# Designing a minibinder for an Aeromicrobium GIY-YIG protein

The target is a GIY-YIG domain-containing protein from Aeromicrobium.

Target sequence: MLIGAYGTHWDRDVYEWNRVARRQLLGERYGEVVDFSAARGIYVLHRGPEIYYVGLTIEYGRMSGRLSDHAKPTSRHSGNWDAFSWFSFDGPGEHVDPPGFTEVDDDWDHYDLTIAGAAKGLEAILIEILAPSGNRRVEKHGDAERWDQVHTFDWSNKADRRPRG

Starting binder: DDDERMRDPFAQILDILAGILKILFKEAVKRSDDGSPEDVKYFLELKYRVKRAMYRHFPDNDELASIIFDEFFDDL

Structure prediction before any mutation:
């Protein structure tokens, strides 16, 4: 089974994203508390009712780390989400008695490359069909600037041309 | 039938995709019961956009995908 656990519309403001100890993705089910911070899977950023952004985390950063990247003030996404949903490939691991938390079972680090390829395909399909505004290229806010085509300017000696300022 | 679907990578991906979409949309419906008219309109437009995209991207399985998503999304 590709999806082992999930959460929907978890509030962004529960967490202090710049502090690892304050961004533990704690979930509760039937009295058991599990920390999903290290989960690998698909996540969705919500802006009110809008599905704003779809992402995948398999490698470095994992679920909590990747979400913290999107919460940084320098991220173009930072002002554009208030909640998130997540769909983990990992389920709960070995039980841990208080005061600790059970974590996800990441012994699946060597799962088949076919599974990793399927996850990227699933992410791509979700982005295509949901068309989240945050996954589109934002040309007006990047370092690149749009250039207009010159139709009426003819350049008779290109070797001597200098940009006009 | 289930054994054939579990061995077919395409059918397995479609089932997982449908599951994720069902979860997202079911929660969105629950949350939109008290939402603004704009929120409801966004959700309805998203539903139709997703249905149309599924037909476009899965033409060889159009009948099966249509049955799954019409039954699923007609409950919304």
């Amino acid at each position: 089974m590709l999806i082992g656990a999930y959460g929907t519309h978890w509030d962004r403001d529960v967490y202090e994203w710049n502090r690892v100890a304050r961004r533990q993705l704690l979930g509760e089910r039937y009295g058991e508390v599990v920390d999903f911070s290290a989960a690998r899977g698909i996540y969705v950023l919500h802006r009110g009712p809008e599905i704003y952004y779809v992402g995948l985390t398999i490698e470095y950063g994992r679920m909590s780390g990747r979400l913290s990247d999107h919460a940084k003030p320098t991220s173009r996404h930072s002002g554009n989400w208030d909640a998130f949903s997540w769909f983990s490939f990992d389920g709960p691991g070995e039980h841990v008695d208080p005061p600790g938390f059970t974590e996800v079972d990441d012994d699946w680090d060597h799962y088949d490359l076919t599974i990793a390829g399927a996850a990227k395909g699933l992410e791509a399909i979700l982005i295509e069909i949901l068309a989240p505004s945050g996954n589109r290229r934002v040309e007006k806010h990047g370092d690149a600037e749009r250039w207009d085509q010159v139709h009426t300017f003819d350049w008779s000696n290109k070797a001597d041309r200098r940009p006009r300022g | 039938d289930d054994d054939e679907r579990m061995r077919d990578p395409f059918a397995q991906i479609l089932d997982i995709l449908a599951g994720i979409l069902k979860i997202l949309f079911k929660e969105a419906v629950k949350r939109s019961d008290d939402g603004s008219p704009e929120d409801v309109k966004y959700f309805l437009e998203l539903k139709y956009r997703v249905k149309r995209a599924m037909y476009r991207h899965f033409p060889d399985n159009d009948e099966l995908a249509s049955i799954i998503f019409d039954e699923f999304f007609d409950d919304l």

All structures and outcomes here are computed predictions, and none has been tested in the lab.

1. Benchmarked against the running best, still the starting binder, the G19E mutant ranked about equally for predicted binding. Gly19, in the binder's second helix, had no steady contact with the target. Glutamate reached the target's Ile3, packing against it and hydrogen bonding to its backbone, but the extra contact brought no clear benefit and the mutation was set aside.

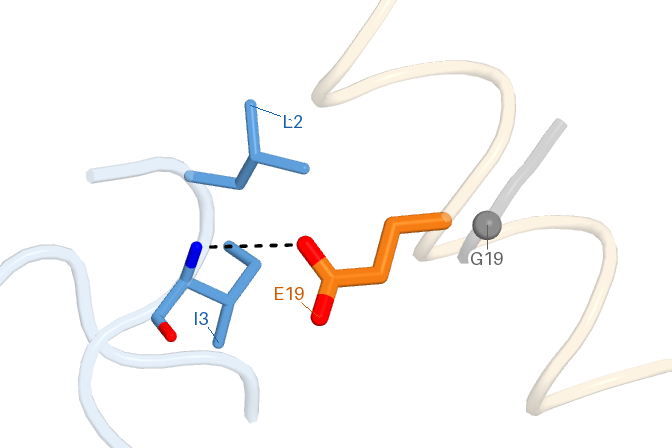
G19E beside the target's Leu2 and Ile3, with the old side chain in gray, the new one in orange and target residues in blue. In every panel, a dashed line is a polar contact in that particular model; the text goes by what most predictions agree on, which may be fewer bonds.

2. Carrying E27K, the binder was predicted to interact more weakly with the target than the running best did. Glu27, further along helix 2, had rested against the target's Thr8 and His9, whereas lysine found no lasting partner. The binder's Tyr42 also lost the target's Pro49, and its Arg49 lost a hydrogen bond to the backbone of target Leu130. Reversing the charge may have shifted the wider fit.

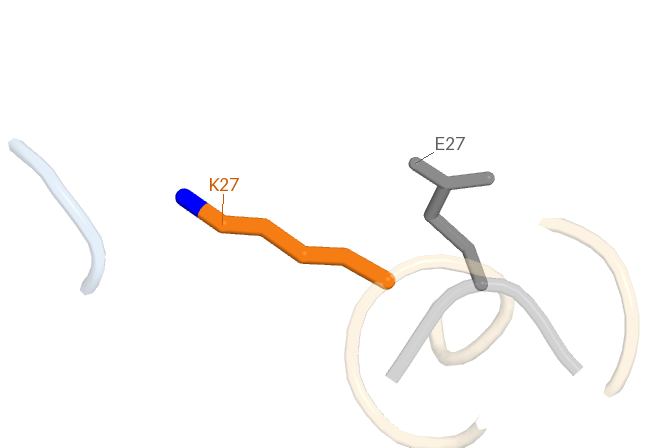
E27K with the old binder overlaid on the new pose and no target residue near enough to draw.

3. Let's talk about I20L/E27R. The pair badly hurt predicted binding, and the mutant could not be placed reliably on the target. In helix 2, Ile20 had nestled against the target's Phe87 and Leu126, while Glu27 had met Thr8 and His9. A reshaped hydrophobic side chain and a reversed charge arrived together, so this mutant alone could not apportion the blame.

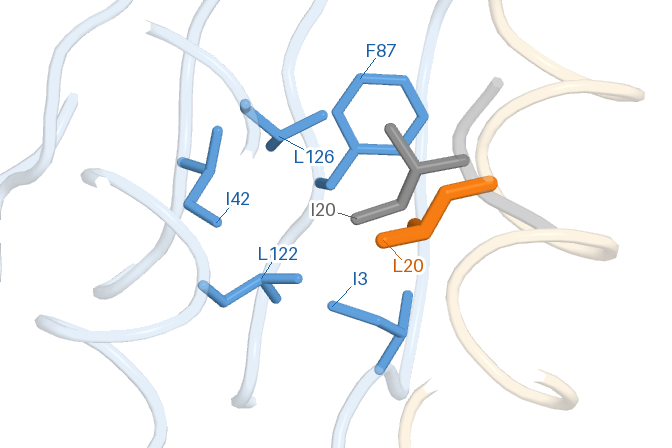
I20L overlaid on the earlier design's pose, among the target's Ile3, Ile42, Phe87, Leu122 and Leu126.

4. Predicted affinity following I20L alone decreased relative to the running best, and again no dependable pose emerged. Leucine is as large and greasy as isoleucine but branches one carbon further out, so the target surface at Phe87 and Leu126 probably selects for shape. The drop was smaller than with I20L/E27R, suggesting that the arginine had added a penalty of its own.

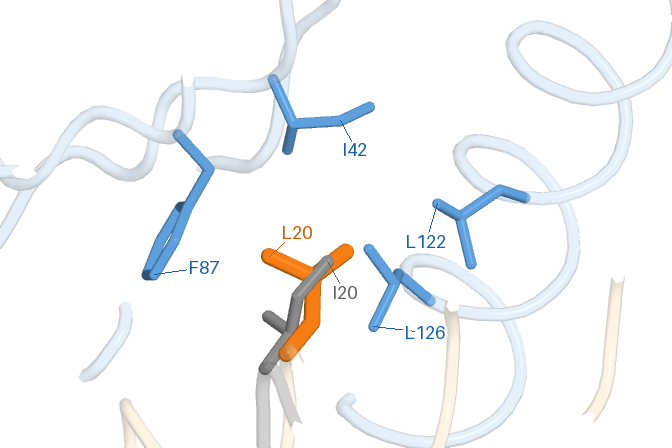
I20L near the target's Ile42, Phe87, Leu122 and Leu126.

5. Think of L17N/L24I as a major downgrade to predicted binding. Both positions lie in helix 2, where Leu17 had covered the target's Leu122, Ile125 and Leu126, and Leu24 had touched Val44 and Phe87. The mutant's placement was too uncertain to read new contacts. Burying a polar asparagine among hydrocarbon side chains is usually costly, though its effect was not separated from that of L24I.

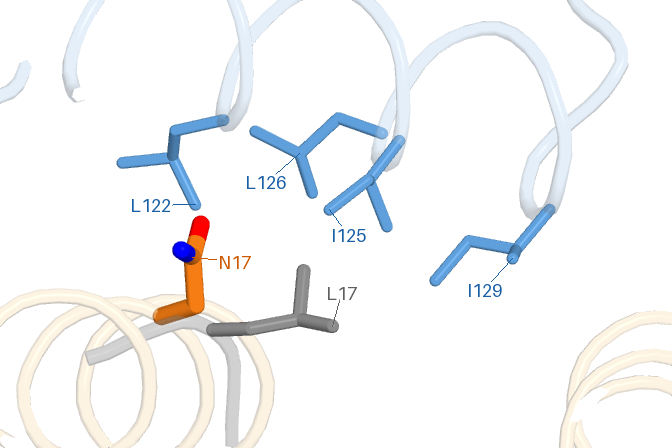
L17N overlaid on the earlier design's pose, facing the target's Leu122, Ile125, Leu126 and Ile129.

6. Benchmarked against the running best, the V50G mutant ranked higher for predicted binding. Val50, in the binder's third helix, had pressed on the target's Ile129, which glycine only grazed. The binder's Ala53 gained contact with target Glu128, while its Tyr42 lost Pro49. Glycine usually destabilizes a helix, but removing the side chain may have let this one settle more comfortably over Ile129. The mutant became the running best.

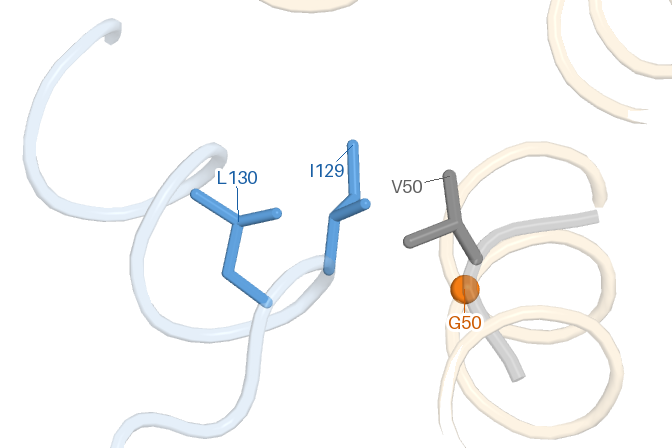
V50G next to the target's Ile129 and Leu130.

7. Carrying L46M, the binder formed a weaker modelled interaction than the running best. Leu46, one turn earlier in helix 3, had sat against the target's Leu130, whereas methionine merely brushed Ile129 and Leu130. Although both side chains are hydrophobic, leucine's compact fork seems to have filled this spot better than a flexible, unbranched chain.

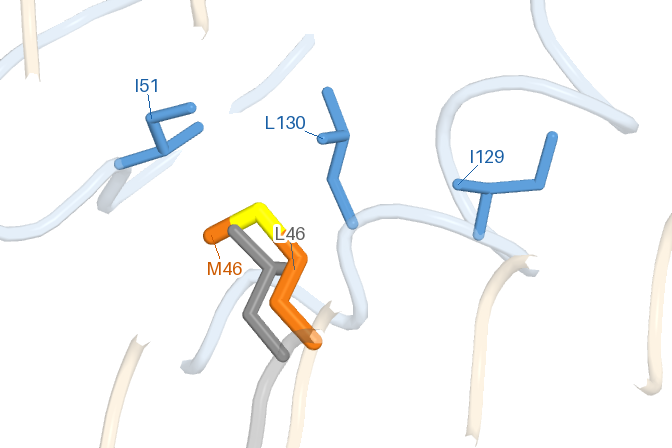
L46M with the target's Ile51, Ile129 and Leu130.

8. Let's talk about D15T. It hurt predicted binding. Asp15 in helix 2 had no regular partner on the target, and threonine picked up Leu2. Elsewhere, however, the binder's Phe25 lost the target's Leu130 and its Met54 lost Ile129. A gain at the rim may have been outweighed by looser packing in the middle.

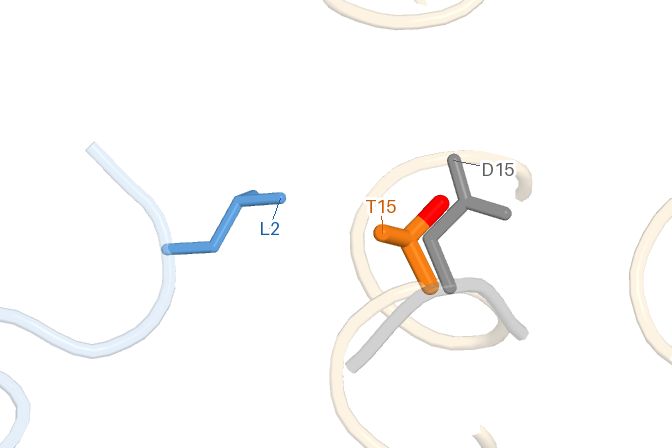
D15T beside the target's Leu2.

9. Affinity following A53V, with the running best as reference, was predicted to increase. Ala53 in helix 3 already touched the target's Glu128 and Ile129, and valine kept both while offering more nonpolar surface. The binder's Arg49 also gained a hydrogen bond to the backbone of target Ile129. A little extra bulk apparently seated the helix more snugly, and the new running best carried V50G/A53V.

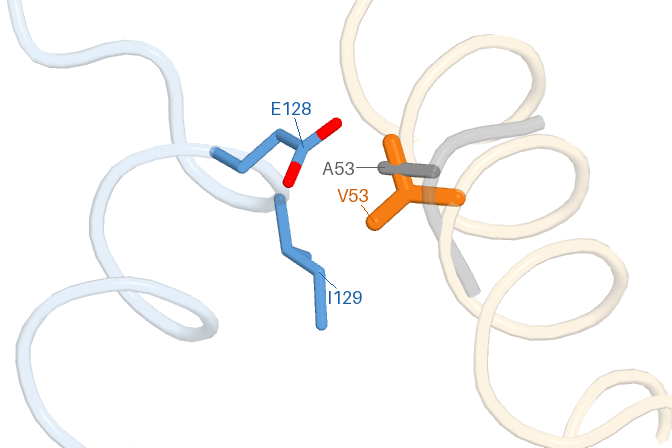
A53V against the target's Glu128 and Ile129.

10. Think of I16W as a steep downgrade to modelled binding. Ile16 in helix 2 had fitted among the target's Leu2, Ile3 and Leu122, and with tryptophan there was no trustworthy pose. The large, rigid indole probably demanded more room than this hydrophobic patch could offer.

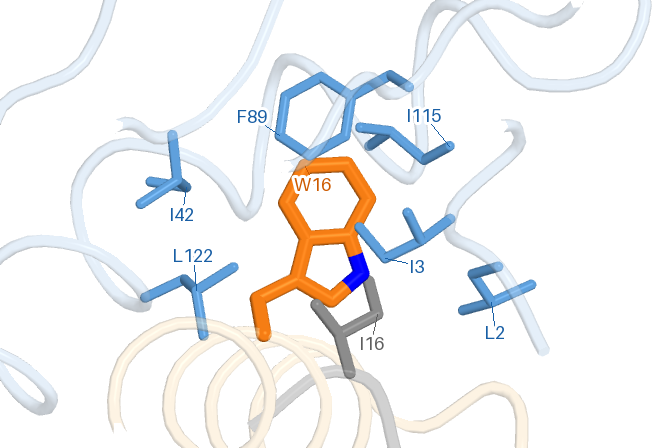
I16W overlaid on the earlier design's pose, with nearby target residues including Leu2, Ile3 and Leu122.

11. Benchmarked against the running best, the D39E/R56Y mutant ranked far lower for predicted binding, and its position on the target was unresolved. The two sites lie toward opposite ends of helix 3. Asp39 had only skimmed the target's Pro49, but Arg56 had formed a salt bridge with Glu128, which neutral tyrosine cannot replace. That loss is a plausible cause, although neither mutation was tried alone.

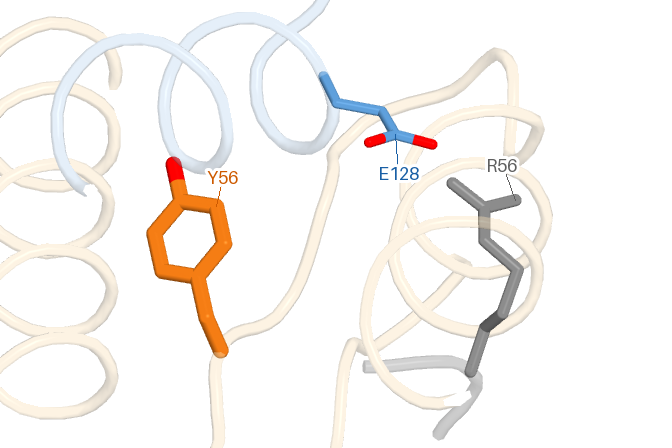
R56Y overlaid on the earlier design's pose, near the target's Glu128.

12. Carrying Q12F/L24I, the binder was expected to hold the target more weakly than the running best did. In helix 2, Gln12 had touched the target's Leu2, and phenylalanine extended that contact to Ile115 and Ala118. Meanwhile, isoleucine at binder position 24 kept the target's Phe87 but gave up Val44. Both mutants containing L24I fared poorly, which casts suspicion on it without isolating its effect.

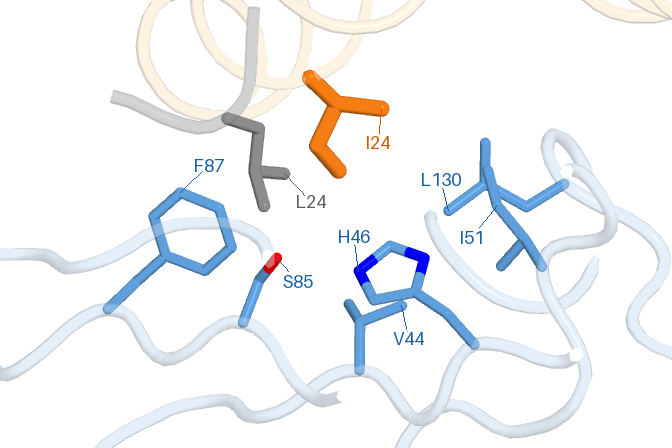
L24I among target residues including Val44, Ile51, Phe87 and Leu130.

13. Let's talk about D39A. It weakened predicted binding. Alanine at this helix 3 position made firmer contact with the target's Pro49 than the glancing aspartate had, so the contacts do not explain the result. The aspartate may serve the binder itself, since negative charge often stabilizes the start of a helix.

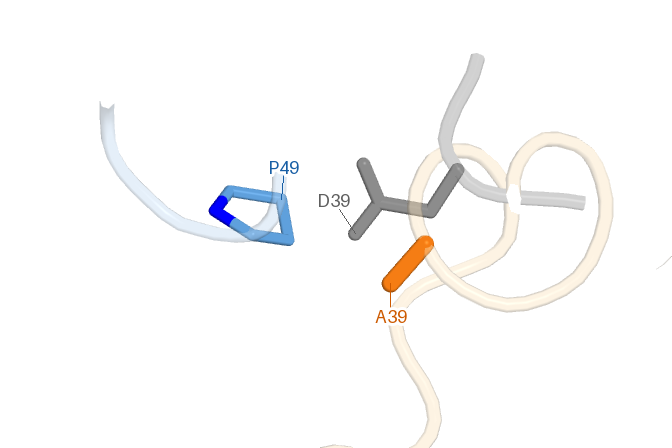
D39A next to the target's Pro49.

14. Computed affinity following F43I/G50F decreased from that of the running best. In helix 3, isoleucine gave up Phe43's faint contact with the target's Pro49, while phenylalanine at position 50 leaned on Ile129. Some contacts appeared elsewhere, but the binder's Leu17 lost target Ile129, Phe25 lost Leu130, and Arg49 traded its hydrogen bond to the Ile129 backbone for simple packing. This fits a preference for little bulk at position 50, though F43I may have contributed.

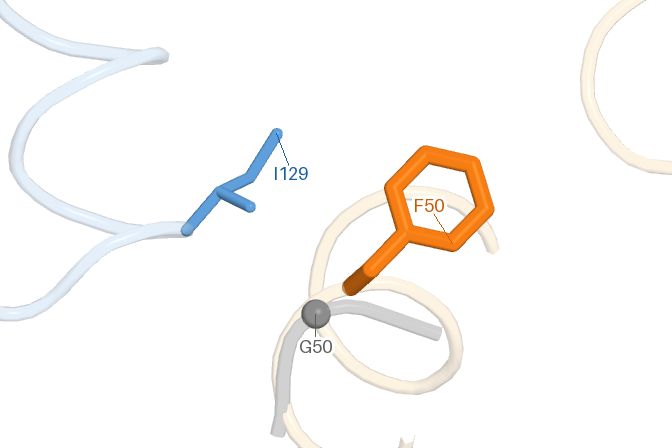
G50F facing the target's Ile129.

15. Think of R31N as a downgrade to predicted binding. Arg31, late in helix 2, had lain against the target's His9, which the shorter asparagine could scarcely reach. The binder's Glu27 picked up contact with His9, evidently without making up the difference. Arginine's length probably matters at this edge.

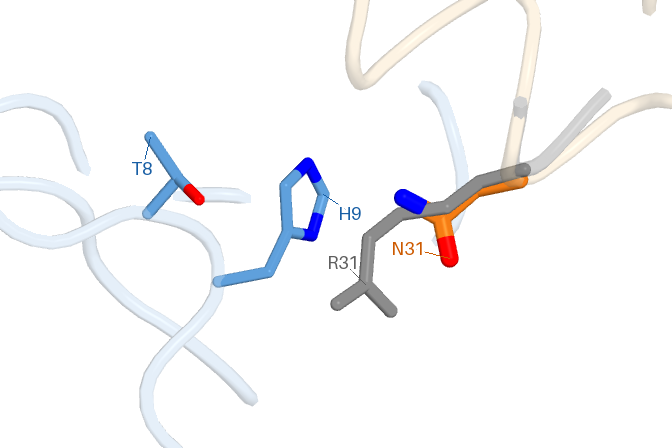
R31N near the target's Thr8 and His9.

16. Benchmarked against the running best, the G19E/A28M mutant ranked higher for predicted binding. Neither helix 2 position had been in steady contact, but now Glu19 met the target's Ile3 and Met28 reached Ile51. The binder's Ile20 also gained Ile3, while Leu21 lost Leu130 and Leu24 lost Val44. G19E had been neutral in the starting binder, which points toward methionine's hydrophobic reach, but A28M was never tried alone and the background had changed. Both mutations joined the running best.

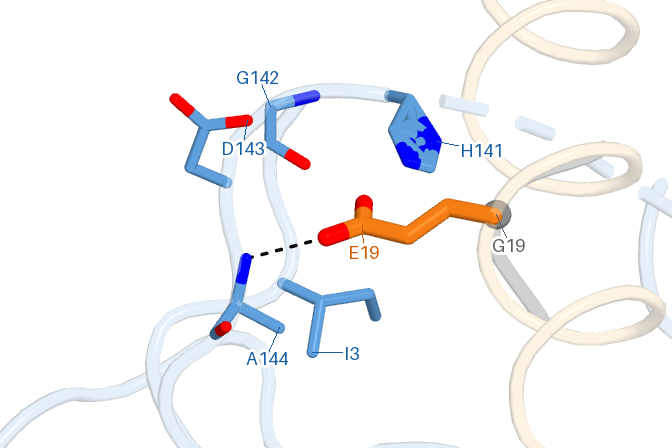
G19E with the old binder overlaid on the new pose, near the target's Ile3 and the stretch from His141 to Ala144.

17. Carrying E27D/L46I, the binder had a far weaker predicted interaction than the running best, with no convincing pose. Glu27 in helix 2 had touched the target's Thr8, and Leu46 in helix 3 had covered Ile129 and Leu130. Aspartate keeps the charge but shortens the reach, while isoleucine moves the branch toward the backbone. Either could have spoiled the fit, as both positions had already proved sensitive.

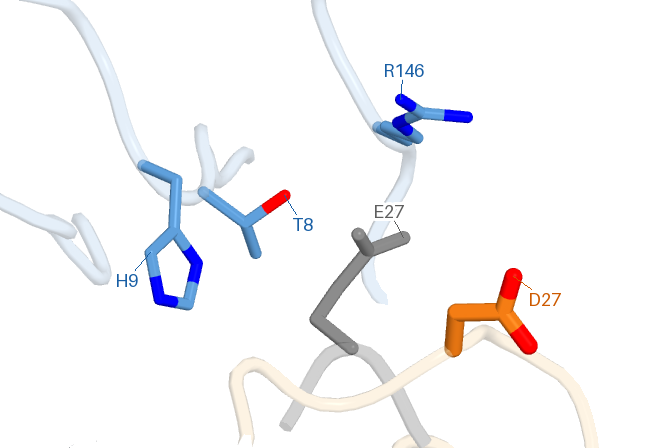
E27D overlaid on the earlier design's pose, with the target's Thr8, His9 and Arg146.

18. Let's talk about F69I. It reduced predicted binding. Phe69 had reached from the binder's fourth helix to the target's Ile129, and the smaller isoleucine fell short. The binder's Leu17 and Leu46 also lost Ile129, although Arg49 gained packing there. The aromatic ring seems to have helped hold together the cluster around that target residue.

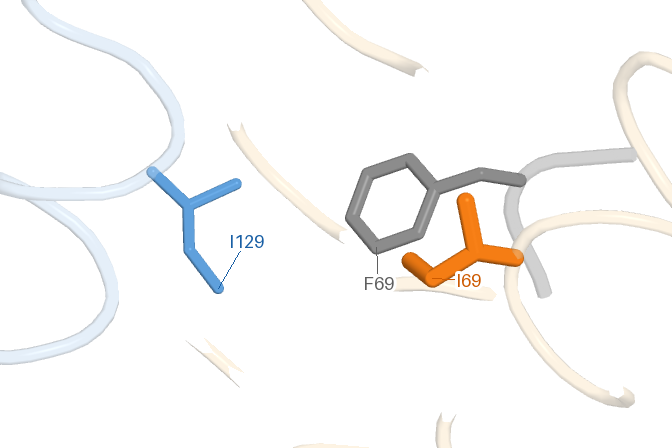
F69I near the target's Ile129.

The best design overall was mutant 16, carrying G19E/A28M/V50G/A53V. It ranked far above the starting binder for predicted binding, and its interface was modelled with confidence.

Final binder: DDDERMRDPFAQILDILAEILKILFKEMVKRSDDGSPEDVKYFLELKYRGKRVMYRHFPDNDELASIIFDEFFDDL

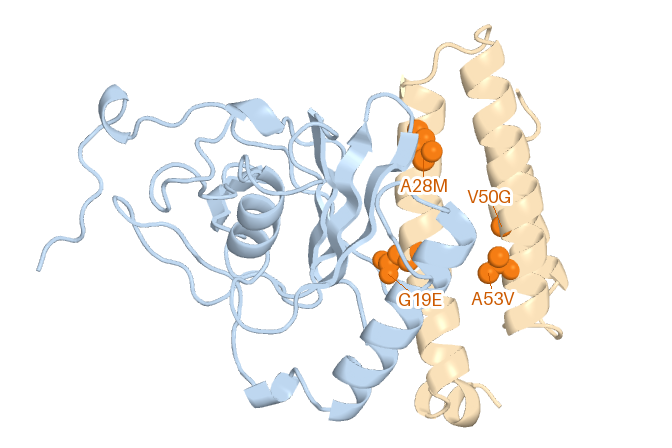
The whole final complex, with the target in pale blue, the binder in pale orange and the side chains that differ from the start as orange spheres.

For this target, the predictions favor a closely fitted hydrophobic face on binder helix 2. Ile13, Ile16, Leu17, Ile20, Leu21, Ile23 and Leu24 together covered the target's helix around Leu122, Ile125 and Leu126 and the neighboring surface at Ile3, Tyr6 and Phe87. Medium-sized aliphatic side chains suited this face, with isoleucine preferred over tryptophan at position 16 and over leucine at 20. Adding Met28 against the target's Ile51, together with Glu19 against Ile3, extended it.

Around the target's Ile129 and Leu130, the models favor binder leucine at 46, glycine at 50, valine at 53 and phenylalanine at 69. At the edges, they favor keeping the binder's Glu27 and Arg31 long enough to reach the target's Thr8 and His9, and leaving Asp39 in place. The binder's Arg49 supplied hydrogen bonds to the target backbone, while Arg56 and His57 partnered Glu128, though none of these three was tested by itself.

The predictions argue against bulk at binder positions 16 and 50, positive charge at 27, and shorter side chains at 31 and 69. With less certainty, they also discourage a polar residue at 17, isoleucine at 24 and loss of the charge at 56. A new contact was not enough on its own, and several mutants that gained one ranked lower while the packing elsewhere loosened.